Designing a minibinder against a Pedobacter DUF695 protein

The target is a DUF695 domain-containing protein from Pedobacter, possibly a single domain of it. The site spans a set of beta strands and neighbouring loops, with a mix of hydrophobic and charged side chains.

Target sequence: MIELDYFPDGADGVVYQVLQFRAGEPWRIFYAGELIWCMEKLDGLWYVKGKLSIPQELIEGIGGLIDQQHFNRFPMEIKIHWEAYLQEVIAQGDRQYLLVCKTGIDFERFERLFRAYIMNLVRDPWEICFRVYDAEMSEDFEVVVKGSELVY

Starting binder, 63 residues: FKEELKIQAQLVVYYIKANALMNEYHDLRKNSKGGKDAEKIEETRKQVKETRKVIAEFDAKLQ

Computed backbone of the complex, before any changes:
């Protein structure tokens, strides 16, 4: 789960919470604990779902905040690369990712493939932990990568 | 629109719950030695699976 705070210019004491729970889903925008709208980026443009009239400045400000994050595309890159094996990719910030496999995959074989190639997708210089579960949540493994090198 | 937004709000509740349960499950498995916490680990696993099933049911309503 990624959680961001957006502070509109010139609006002291106003904050929006910006949430995404898994790769590829729309971002959810909260004000005062209430969900106000969802938004997603399609073909380089931010689109709004929910309320009919959201100020364009607010959409652009929140969209810009999301676009500035280091992790804004990496969860989707993982999901696309491993689409045959992964049901979900859940970023928990810059340093930790939860991965859940599809049903019916060879989990032991996936672990070997994942350990062999995940460092090729990592571009960040810091340590990143991947926690990987089978579809039944009955088995798991952990992989730590730093600077495109497998730590363990 | 309002119905969709209500479903989206319910999903938030279950996603937060699922995230907390998955972290608890991970910690229990990582720290367990010789199955001393086996009943709690299995209970937490079932709670993760149930919560994720509810999420999938709400997701299907958005299709």
């Amino acid at each position: 789960m990624i959680e961001l705070d957006y502070f509109p210019d010139g609006a002291d004491g106003v904050v929006y919470q910006v949430l995404q729970f898994r790769a590829g889903e729309p971002w959810r925008i909260f004000y005062a604990g209430e969900l106000i709208w969802c938004m997603e980026k399609l073909d380089g443009l931010w689109y709004v779902k929910g309320k009919l009239s959201i100020p364009q400045e607010l959409i652009e400000g929140i969209g810009g905040l999301i676009d500035q994050q280091h992790f804004n595309r990496f969860p989707m890159e993982i999901k696309i690369h491993w689409e045959a094996y992964l049901q979900e990719v859940i970023a928990q910030g810059d340093r930790q990712y939860l991965l859940v496999c599809k049903t019916g995959i060879d989990f032991e074989r996936f672990e070997r493939l994942f350990r062999a190639y995940i460092m090729n997708l990592v571009r960040d210089p810091w340590e990143i932990c991947f926690r990987v579960y089978d579809a039944e949540m009955s088995e798991d493994f952990e992989v730590v990568v730093k600077g495109s090198e497998l730590v363990y | 629109f309002k119905e969709e937004l209500k479903i989206q709000a319910q999903l938030v509740v279950y996603y937060i719950k699922a995230n907390a349960l998955m972290n608890e499950y991970h910690d229990l498995r990582k720290n367990s030695k010789g199955g001393k916490d086996a009943e709690k680990i299995e209970e937490t696993r079932k709670q993760v699976k149930e919560t994720r099933k509810v999420i999938a049911e709400f997701d299907a309503k958005l299709q």

At the start, binder helix 1 runs from target L35 and W37, past F21, to Y133 and D140. Helix 2 meets target E88, V100 and the loop carrying E136 and M137. All structures and outcomes here come from computed predictions, not from binding measurements.

1. Y15Q changes a helix 1 tyrosine that rests against target F21 and R22 and hydrogen bonds to R22 and E25. The mutation is expected to enhance affinity and gives the new working design. Glutamine keeps the F21 and E25 contacts and hydrogen bonds to target R28, while F21 now meets binder N19 instead of V12 and I16. A slimmer, neutral amide probably suits this patch of mixed charges.

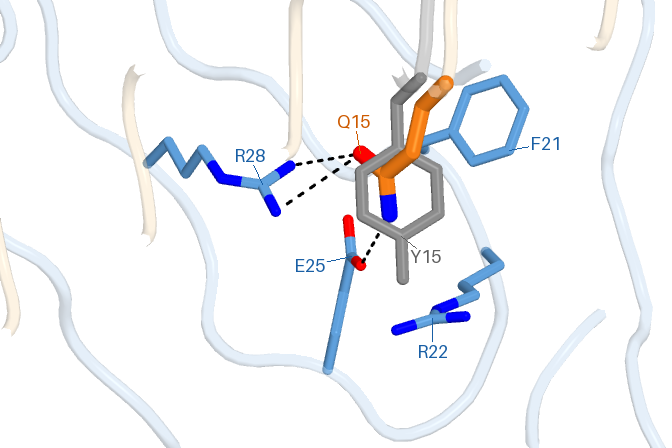
Y15Q with target F21, R22, E25 and R28, showing the old side chain in gray, the new one in orange and target residues in blue. In every panel, a dashed line is a polar contact in that particular model; the discussion ignores those that don't recur across predictions.

2. Y25E replaces a helix 1 tyrosine that lies on target Y133 and M137 and hydrogen bonds to the M137 backbone. Predicted affinity is about the same, so the tyrosine stays. Glutamate sits near the like charge of target D140, and binder R29 and R45 lose loop contacts, although binder R52 gains one with M137. The contacts don't readily explain why so little changes.

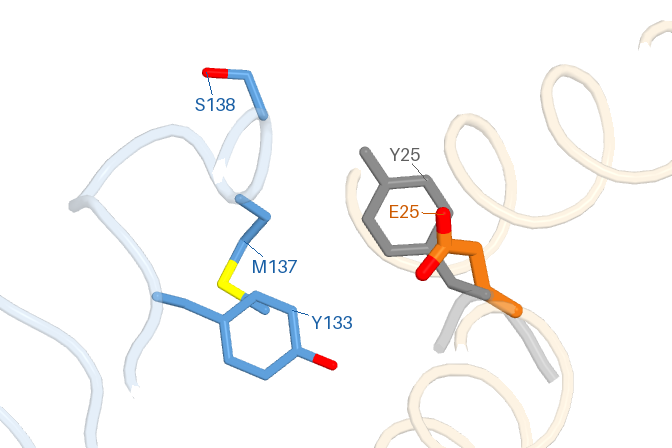
Y25E beside target Y133, M137 and S138.

3. R45L, on helix 2, swaps an arginine that touches target M137 and hydrogen bonds to the E136 backbone. No real change in affinity is expected, and the mutation is not kept. Leucine only grazes those residues, which suggests that the arginine's contacts contribute little.

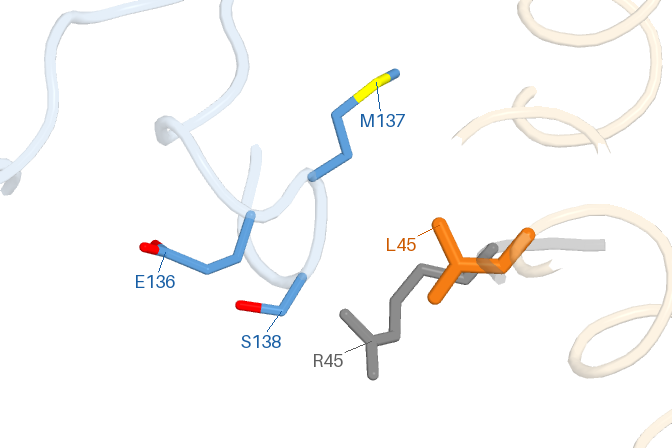
R45L with target E136, M137 and S138.

4. F1W enlarges the binder's N-terminal residue, which sits in a loop against target L52. Modelled affinity holds steady and the working design is unchanged. Tryptophan leans on the same leucine, so the larger ring apparently finds nothing more to bury.

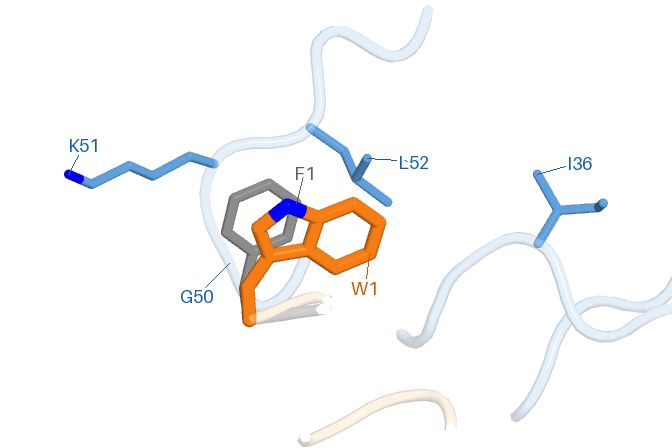
F1W near target I36, G50, K51 and L52.

5. K49L replaces a helix 2 lysine that lies along target E136 and forms a salt bridge with it. This one is expected to enhance affinity, and it joins Y15Q in the working design. Leucine still touches E136 and also reaches target M137. Covering the methionine is plausibly worth more than a salt bridge that must compete with water.

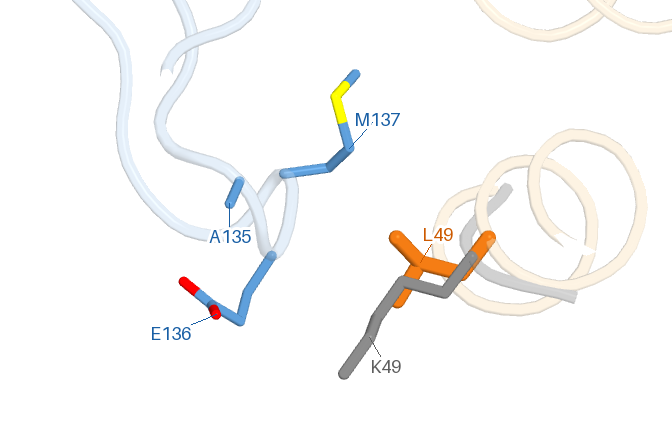
K49L with target A135, E136 and M137.

6. R52F changes the helix 2 arginine that pairs with target E88 and rests on V100. Affinity is expected to stay level, so arginine remains. Phenylalanine keeps the V100 contact without the salt bridge. Either that bridge adds little, or nonpolar packing makes up for it.

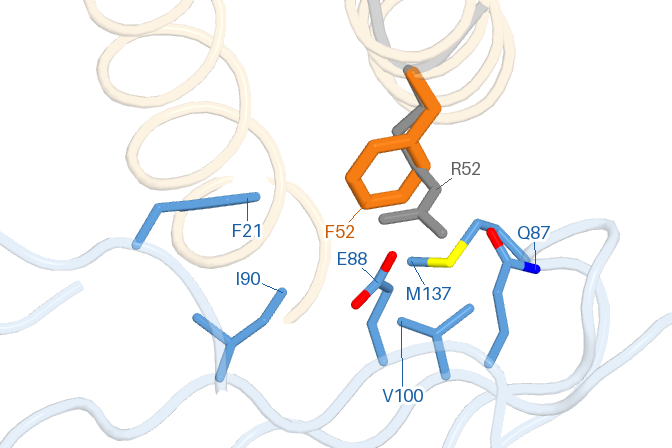
R52F among target residues including E88, I90 and V100.

7. Q15R returns to the helix 1 glutamine, which touches target F21 and hydrogen bonds to E25 and R28. The mutation is expected to reduce affinity sharply and is dropped. Arginine forms salt bridges with target E25 and E88, but also sits close to the positive R22 and R28. Elsewhere, binder D59 comes near the like charge of target E25, and binder L5 loses target W37. Repulsion and shifted packing probably outweigh the new bridges.

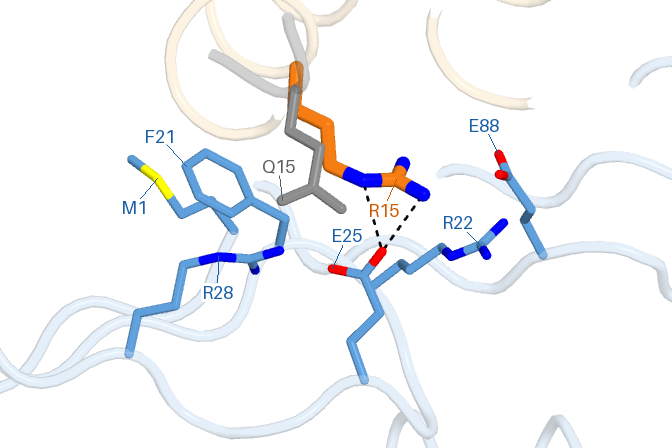
Q15R with target F21, R22, E25, R28 and E88.

8. R52Y again replaces the arginine that contacts target E88 and V100. Reduced affinity is expected, so the working design keeps R52. Tyrosine lies against E88, with neither the salt bridge nor the V100 contact, and binder R29 loses its hydrogen bond to the target S138 backbone. Since phenylalanine is tolerated, the likely trouble is fitting the added hydroxyl.

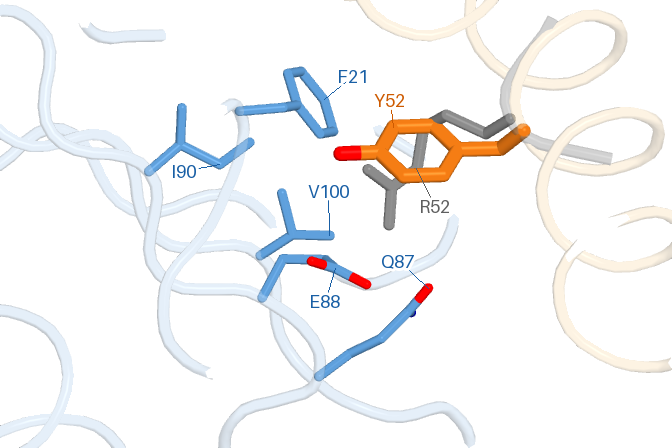
R52Y with target F21, Q87, E88, I90 and V100.

9. R52K puts a shorter cation in place of that same arginine, next to target E88 and V100. The prediction is essentially unchanged affinity, and lysine is not adopted. It keeps the E88 salt bridge and trades V100 for a hydrogen bond to target Q87. Taken together, the variants suggest that this position needs either the charge pair or the V100 packing.

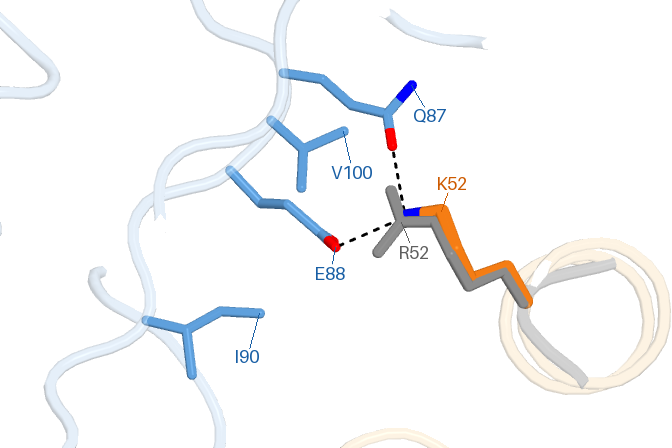
R52K beside target Q87, E88, I90 and V100.

10. Q8L alters a helix 1 glutamine that hydrogen bonds to target R28 and touches C38. Expected affinity hardly moves, and glutamine stays. Leucine makes only glancing contact with target R28, L35 and C38, while binder L5 loses target I36 and W37. This end of the helix seems to tolerate some loosening.

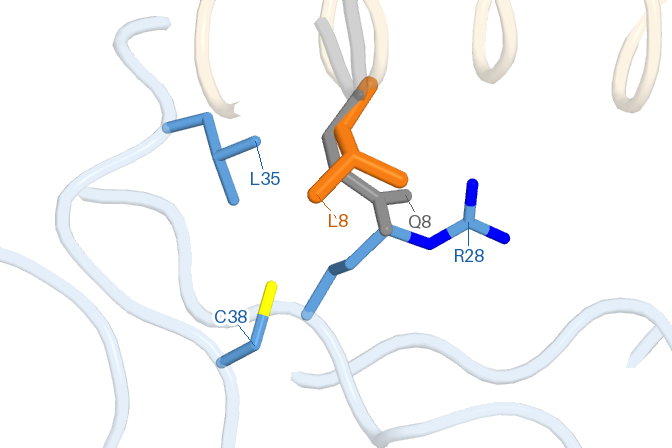
Q8L with target R28, L35 and C38.

11. L49E replaces the helix 2 leucine lying against target E136 and M137. It is expected to reduce affinity, so leucine is retained. Glutamate finds no lasting target contact, and binder R45 loses its hold on the same two residues. A carboxylate likely turns away from the acidic E136 and offers M137 little nonpolar surface.

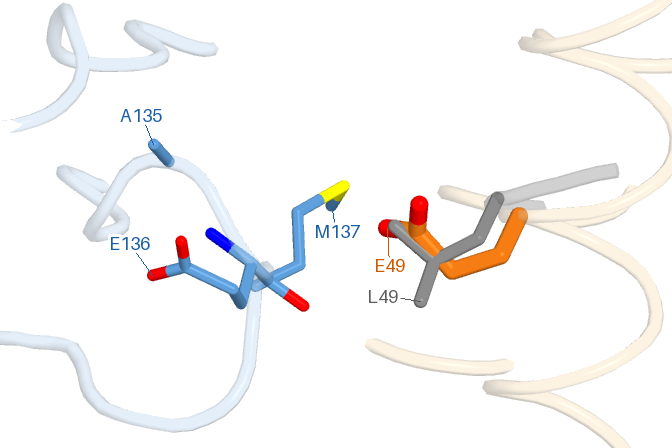
L49E near target A135, E136 and M137.

12. V12D changes a helix 1 valine that sits against target R28 and F30. A large reduction in affinity is expected, and the mutation is discarded. The binder can no longer be placed reliably on the target, so there are no new contacts to interpret. A reasonable inference is that burying a charge against F30 costs too much, even with R28 nearby. Aspartate is also a poor helix former.

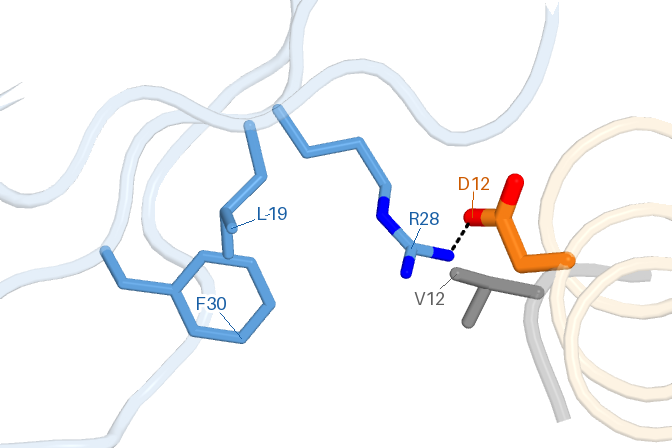
V12D with target L19, R28 and F30.

13. I16N swaps a helix 1 isoleucine that, in the working design, touches target M1. Computed affinity is much the same, and isoleucine stays. Asparagine just brushes target M1 and F21. This position is probably more peripheral than binder V12, one turn away.

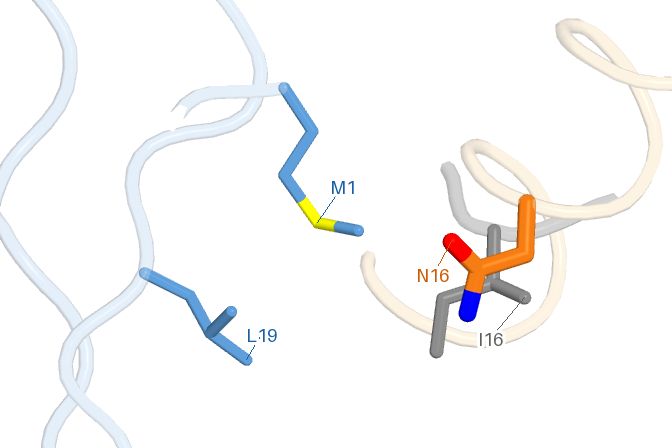
I16N beside target M1 and L19.

14. Y25L revisits the helix 1 tyrosine that contacts target Y133 and M137, including the M137 backbone. The mutation is expected to enhance affinity and enters the working design. Leucine itself only skims target M137 and D140. Farther along the helix, binder V12 and I16 regain target F21, and binder N19 shifts from F21 to target I90. The benefit may be indirect: losing the ring could let the helix settle, and leucine avoids the charge that glutamate places near D140.

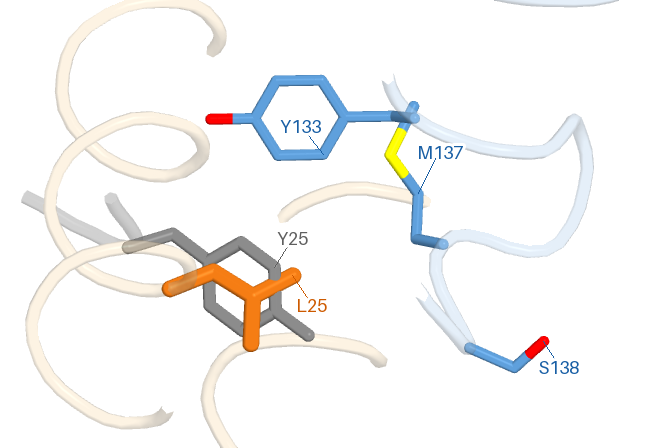
Y25L with target Y133, M137 and S138.

15. N19Y replaces a helix 1 asparagine that rests on target I90 and L98 and hydrogen bonds to Q92. Affinity is predicted to be comparable, so asparagine remains. Tyrosine keeps I90 and L98 and adds target F21, but gives up the hydrogen bond. Binder V12 also loses F21, and binder M22 loses I90. The gains and losses appear to cancel.

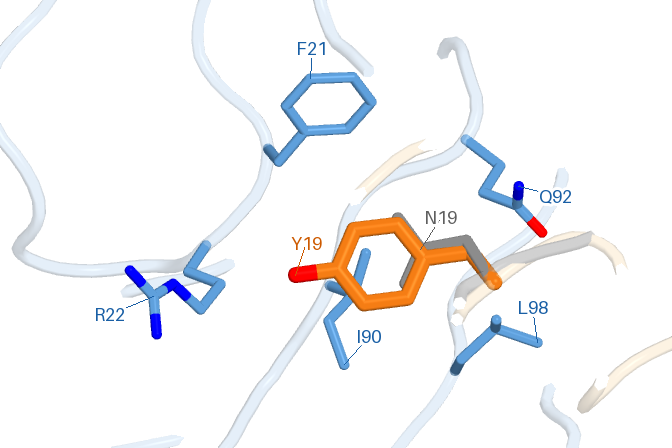
N19Y among target F21, R22, I90, Q92 and L98.

16. Q8E puts a charge on the helix 1 position where glutamine hydrogen bonds to target R28 and touches C38. No appreciable shift in affinity is expected, and the working design stands. Glutamate forms a salt bridge with R28 and keeps C38, while binder N19 and M22 lose target I90. With leucine also neutral here, the kind of contact made to R28 from this position seems to matter little.

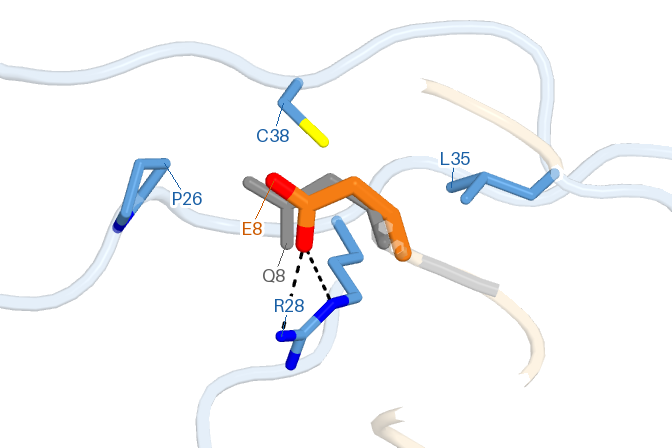
Q8E with target P26, R28, L35 and C38.

The best design overall carries Y15Q, Y25L and K49L, which together are expected to enhance affinity greatly over the start. Its interface is predicted with confidence.

Final sequence: FKEELKIQAQLVVYQIKANALMNELHDLRKNSKGGKDAEKIEETRKQVLETRKVIAEFDAKLQ

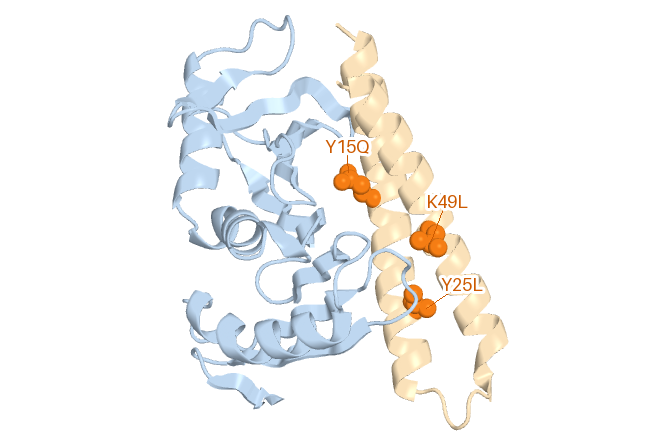
The final complex, with the target in pale blue, the binder in pale orange and the Y15Q, Y25L and K49L side chains as orange spheres.

So what does this target want? On binder helix 1, the predictions favor nonpolar valine at 12, against target F21 and R28, and a neutral amide at 15 that can hydrogen bond to both target E25 and R28. Near the target's M137 loop, they favor leucine at binder positions 25 and 49, the first apparently through how the helix sits and the second through direct packing. Binder position 52 accepts arginine, lysine or phenylalanine. The modelled interface also rests on hydrophobic binder L5 and M22, and on polar contacts from binder N23, H26 and R29 around target R131, D140 and E142, though no trial tests those positions.

The predictions argue most strongly against aspartate at binder position 12 and arginine at 15, and also against glutamate at 49 and tyrosine at 52. The mutations tried at 1, 8, 16, 19 and 45 make little difference. An added salt bridge brings no predicted gain at either 8 or 15, so check all the neighbours of a charge before introducing it.